Target, a eukaryotic dynein light chain: MSEEMQQEAIELATSALEKYSVEKDMAAHIKKECDRRFGHTWHVVVGKNFGSYVTHETKHFIYFYVGQYAILMWRS

Starting nanobody: EVKLVESGGGLVQPGGSLRLSCAASGSISDYLQMGWYRQTPGKQRDLVADIFSVGLTNYGDSVKGRFTISRDNTKNTVYLQMNSLKPEDTAVYYCYGVLYYGGRYWGQGTQVTVSS

The predicted pose of the binder on its target:
Amino acid sequence: MSEEMQQEAIELATSALEKYSVEKDMAAHIKKECDRRFGHTWHVVVGKNFGSYVTHETKHFIYFYVGQYAILMWRS
Amino acid sequence: EVKLVESGGGLVQPGGSLRLSCAASGSISDYLQMGWYRQTPGKQRDLVADIFSVGLTNYGDSVKGRFTISRDNTKNTVYLQMNSLKPEDTAVYYCYGVLYYGGRYWGQGTQVTVSS
């Protein structure tokens, strides 16, 4: 993932966590913005404690933390 | 094999300063996110500070203005500069890192004690 795309993803996630209180709504917002900005199809998980195993397009995967929340984003 | 090693902890007087270092095996450029949590006995770990590879930083409310996180790619190290230390900053400080392709890793922790 390019540095520009990484920065946008982190900022989108941070903004979503400030606006919404329910993880599903956070994930929905981030997913919709990613599809709009970067093209279909993105998938997003927001939670505090989860495992994951996903297949993604090369350089279209990011996993990071904002406060207590883990944010997983990928395109497939 | 991912390994994170903290250093720089110790005993310091209130108002003093310490600089923590976290050395990573491999390159810190492989980490999307690196930072520090701290834990006092009987409490959960709290975010102290973190820094993303793109330069974005976050700080816990109780340390804003006193602590500064930075990364130095030439030394392959993340630093936490702690100024104006208070007794409530006494804790075990854990380095953590998140790789680009998943995985969060923790260091062993370093004790910081602030007392007169």

The site on the target combines a helix (E3, Q6, Q7, I10, E11), a strand running from F61 to V66, and loop residues H56, G67 and Q68. Numbering is sequential along each chain, with no antibody scheme. All structures and outcomes here are model predictions, and none has been measured.

## Trial 1: Y100→Q

Binder Y100, in CDR3, lies against target Q6 and hydrogen-bonds to it. Replacing it with glutamine brings a large predicted gain, making this the best design so far.

Q100 packs against target F61 and Y63 and bonds to the Y63 backbone. Binder Y101 also picks up target H56 and F61, while binder L32 loses target F64. A slim amide probably lets the loop settle along the strand.

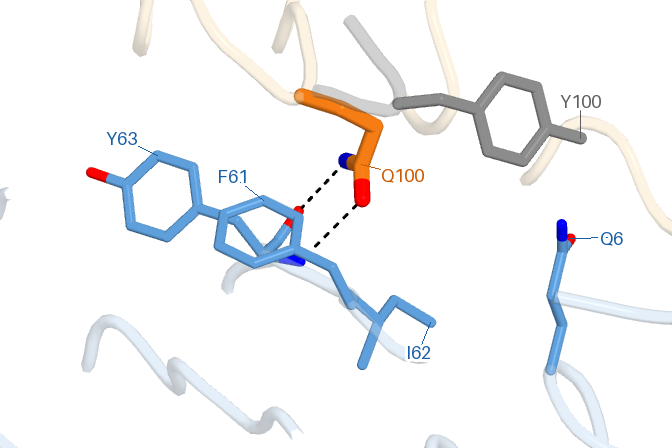
Y100→Q near target Q6, F61, I62 and Y63, with the old side chain gray, the new one orange and target residues blue. Only one of the repeated predictions is pictured each time, with dashes for its possible hydrogen bonds; the text counts only contacts that most of the models share.

## Trial 2: F52→V and Q100→H

Binder F52, in CDR2, rests on target I10 and F64, while Q100 holds the strand at F61 and Y63. The modelled interface deteriorates sharply, and no reliable pose emerges. Valine may underfill the hydrophobic patch, or histidine may miss the backbone bond, but the two effects cannot be separated.

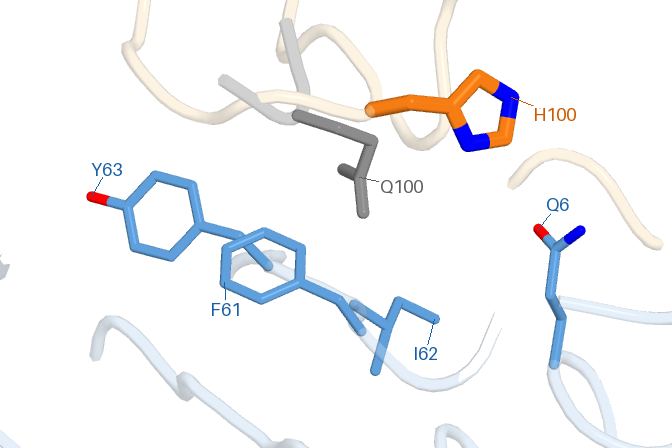
Q100→H beside target Q6, F61, I62 and Y63.

## Trial 3: F52→S and L56→Y

Binder F52 covers target I10 and F64, and nearby L56 touches target Q7 and I10. This pair is computed to be strongly unfavorable, leaving the binding pose uncertain. Serine gives up the aromatic surface and tyrosine may crowd the helix, so either could be responsible.

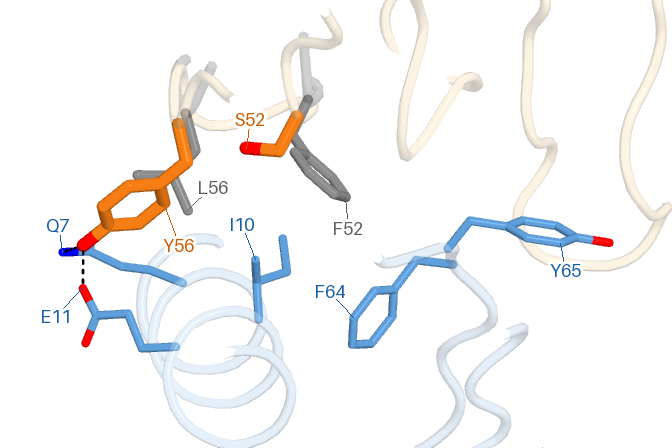
F52→S and L56→Y with target Q7, I10, E11, F64 and Y65.

## Trial 4: G102→S

Binder G102, in CDR3, has no lasting contact with the target. With serine, predicted binding is improved, and the mutation is kept.

S102 makes no consistent contact either, so contacts do not explain the gain. Replacing glycine may restrain the loop in a useful shape.

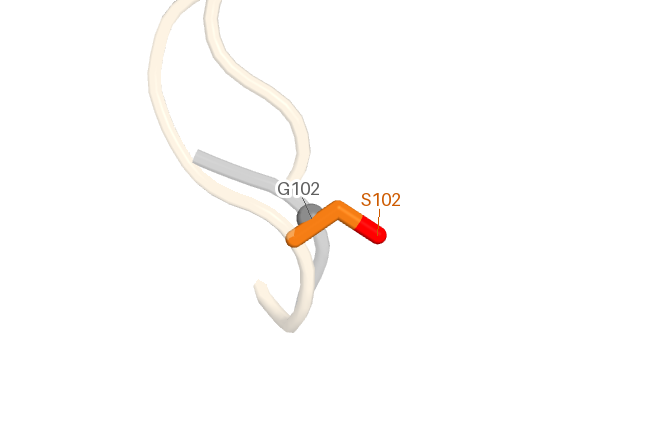
G102→S, with no target residue close enough to draw.

## Trial 5: R104→V

Binder R104, in CDR3, lies against target Y65. The valine variant underperforms in silico and is dropped.

V104 still touches Y65, but binder Y101 loses its hydrogen bond to target H56. A short, branched side chain may shift the loop.

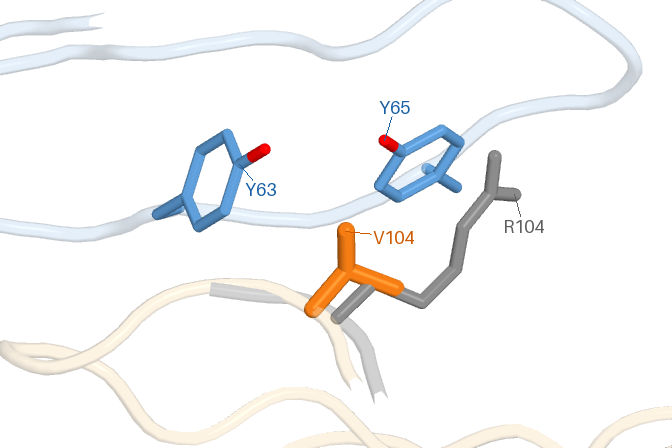
R104→V next to target Y63 and Y65.

## Trial 6: L32→M and F52→Y

Binder L32, in CDR1, touches target I62, and F52 sits on target I10 and F64. The modelled interface improves, and both mutations join the best design so far.

M32 keeps I62 and reaches target Q6. Y52 retains the ring's packing and adds a hydrogen bond to the target Y65 backbone, while binder Q100 gains I62. Methionine's reach and tyrosine's hydroxyl are both plausible contributors, though neither is tested alone.

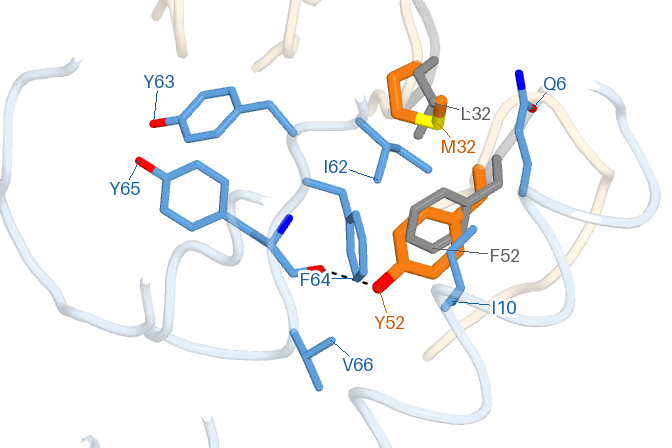
L32→M and F52→Y among target Q6, I10, I62, F64 and Y65.

## Trial 7: Y52→N and Q100→S

Binder Y52 contacts target I10, F64 and the Y65 backbone. Q100 spans target F61 to Y63, bonding to the backbone of the latter. The result is a large predicted loss, with no dependable pose. Both replacements are polar but may be too short to reach these partners, and their separate costs are unknown.

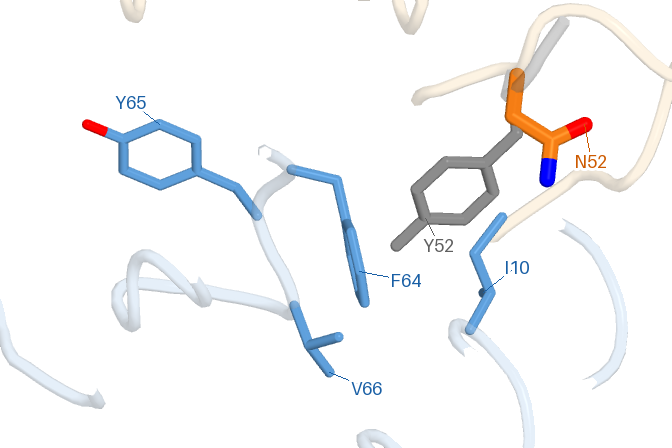
Y52→N laid onto the earlier design's pose, with target I10, F64, Y65 and V66.

## Trial 8: R104→W

Binder R104 leans on target Y65. With tryptophan in its place, predicted binding is reduced, so arginine stays.

W104 keeps that contact, but packing is lost between binder V98 and target Y63, and between binder Y101 and target H56. Binder M32 trades target Q6 for F64. Since valine also falls short, arginine's flexibility or charge may matter more than simply touching Y65.

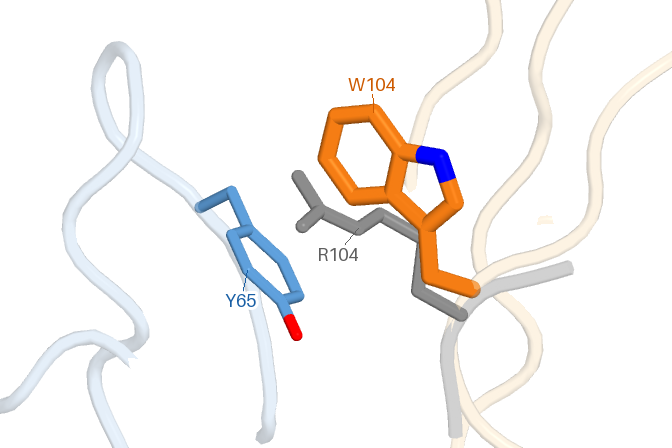
R104→W beside target Y65.

## Trial 9: V98→D

Binder V98, in CDR3, nestles against target Y63 and Y65. Aspartate is computed to be highly unfavorable, and the complex has no trustworthy pose. The likely cost is stripping water from a negative charge to place it against two aromatic rings.

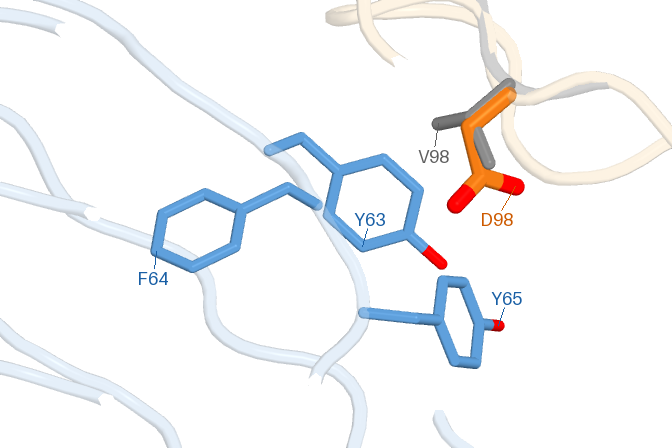
V98→D laid onto the earlier design's pose, with target Y63, F64 and Y65.

## Trial 10: Q100→W

Binder Q100 packs along target F61, I62 and Y63 and bonds to the Y63 backbone. Tryptophan underperforms in silico by a wide margin.

W100 touches only target Q6 and I62, and the backbone bond is gone. Binder Y101 loses its bond to target H56, and binder M32 moves from Q6 to target I10 and F64. Like the original tyrosine, this large ring seems unable to sit along the strand as glutamine does.

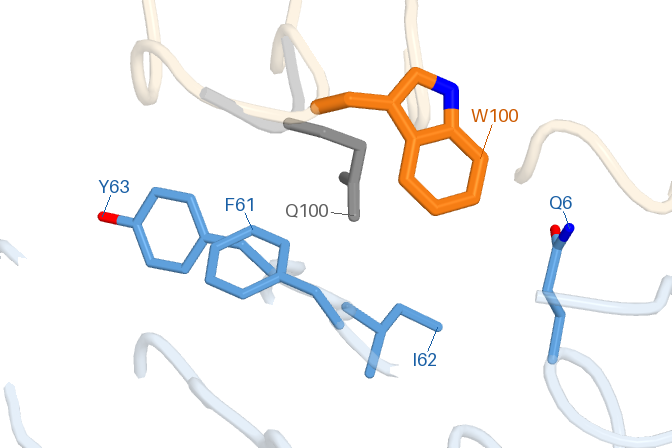
Q100→W with target Q6, F61, I62 and Y63.

## Trial 11: Y52→W

Binder Y52 pairs packing on target I10 and F64 with a bond to the Y65 backbone. On switching to tryptophan, the modelled interface deteriorates badly.

W52 keeps the packing but lacks the bond. Binder Q100 loses target I62, and binder Q33 gains F64. Phenylalanine works here without that bond, so the extra bulk is probably part of the problem.

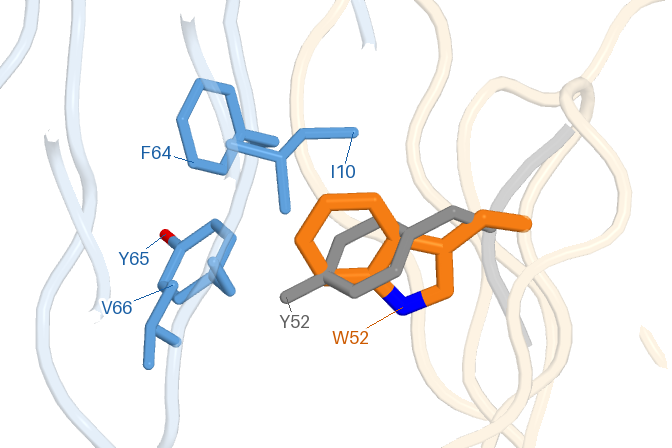
Y52→W near target I10, F64, Y65 and V66.

## Trial 12: V54→N and G103→V

Binder V54, in CDR2, fits against target E3, Q6 and Q7, while G103 in CDR3 only grazes target Y63. A large predicted loss follows, and the pose cannot be placed with confidence. Asparagine may suit the helix poorly, or valine may strain a loop that needs glycine. The pair leaves this open.

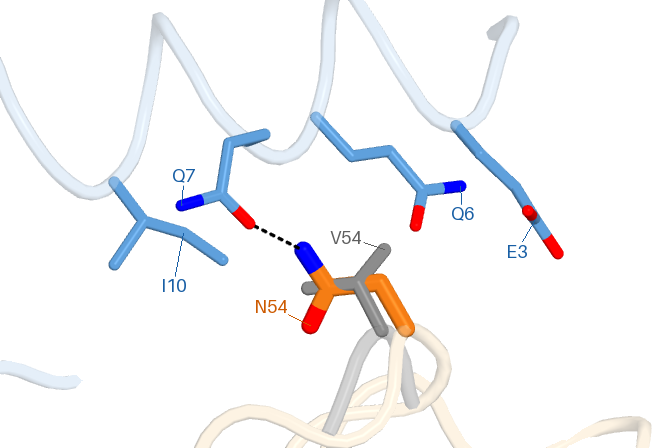
V54→N with target E3, Q6, Q7 and I10.

## Trial 13: Y101→I

Binder Y101 packs against target H56 and F61 and hydrogen-bonds to H56. Isoleucine is computed to be unfavorable and is not kept.

I101 has no persistent target contact. It lacks both the ring and the hydroxyl, which probably explains why it cannot hold this end of the site.

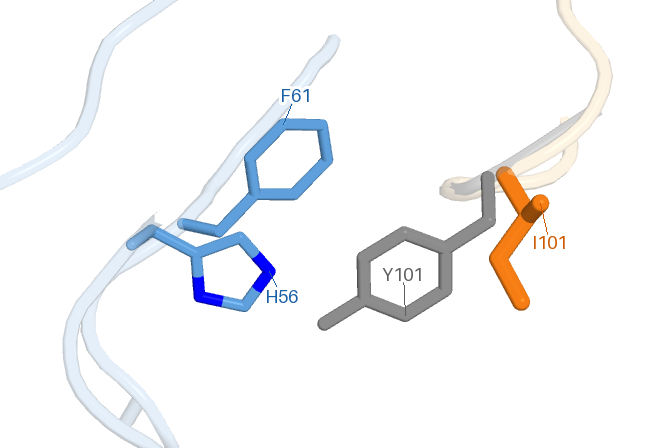
Y101→I beside target H56 and F61.

## Trial 14: L56→I

Binder L56 now touches just target I10. With isoleucine, predicted binding is essentially unchanged, and leucine is retained.

I56 keeps I10 and adds target Q7. The two similarly sized hydrophobic residues appear interchangeable here, and an extra contact need not bring a gain.

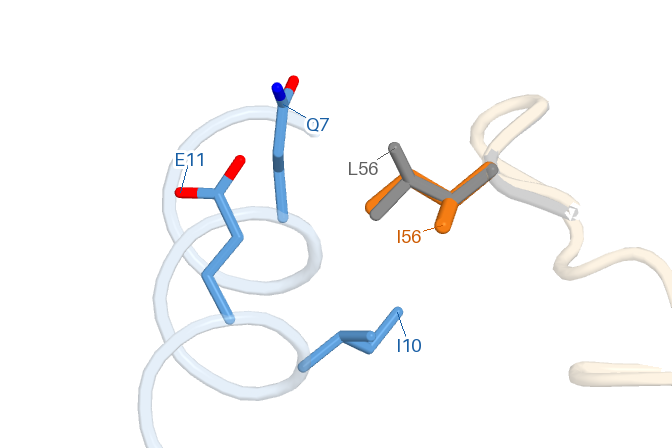
L56→I with target Q7, I10 and E11.

## Trial 15: Q33→N

Binder Q33, in CDR1, packs against target Y65 and bonds to its backbone. Shortening it to asparagine gives a predicted loss.

N33 preserves the bond but loses the packing, while binder M32 gains target F64. Glutamine's extra methylene probably lets it do both jobs.

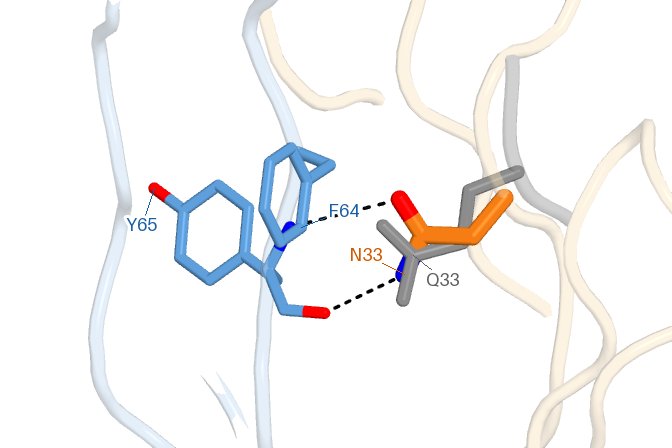
Q33→N next to target F64 and Y65.

## Trial 16: V54→F

Binder V54 sits against target E3, Q6 and Q7. The phenylalanine variant underperforms in silico.

F54 exchanges E3 for target I10. Binder L56 loses I10, binder S53 loses its hydrogen bond to Q6, and binder M32 shifts from Q6 to I10 and target F64. The ring appears to displace its neighbors from the helix.

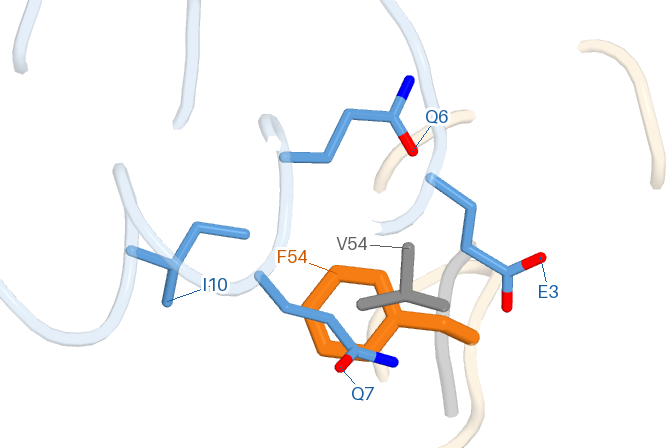
V54→F among target E3, Q6, Q7 and I10.

## The resulting design

The best design overall comes from trial 6 and carries L32→M, F52→Y, Y100→Q and G102→S. It far outperforms the starting nanobody in silico, and its modelled interface is confident.

Final sequence: EVKLVESGGGLVQPGGSLRLSCAASGSISDYMQMGWYRQTPGKQRDLVADIYSVGLTNYGDSVKGRFTISRDNTKNTVYLQMNSLKPEDTAVYYCYGVLQYSGRYWGQGTQVTVSS

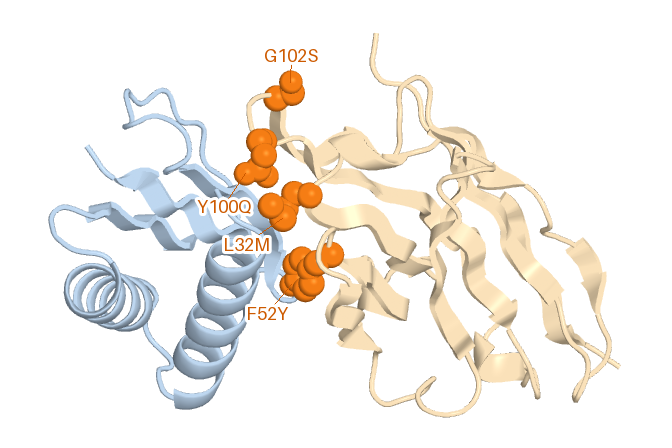
The final complex, with the target pale blue, the binder pale orange and side chains that differ from the start as orange spheres.

## What this target wants

The predictions favor side chains that pack along the target's strand while hydrogen-bonding to its backbone: binder Q100 at target Y63, and binder Q33 and Y52 at target Y65. Y52 also covers target I10 and F64, and binder M32 bridges target Q6 and I62. Framework Y37 bonds to the target G67 backbone, though no trial tests it.

In CDR3, they favor a small hydrophobic residue at 98, tyrosine at 101 to engage target H56 and F61, serine over glycine at 102, and arginine at 104. Against the target's helix, they favor compact V54, with binder S53 bonding to target Q6 and leucine or isoleucine at 56.

They disfavor a negative charge at binder position 98, large rings at 54 and 100, tryptophan at 52 or 104, and shortening Q33. Small residues at 52 also look risky, although they appear only alongside other mutations.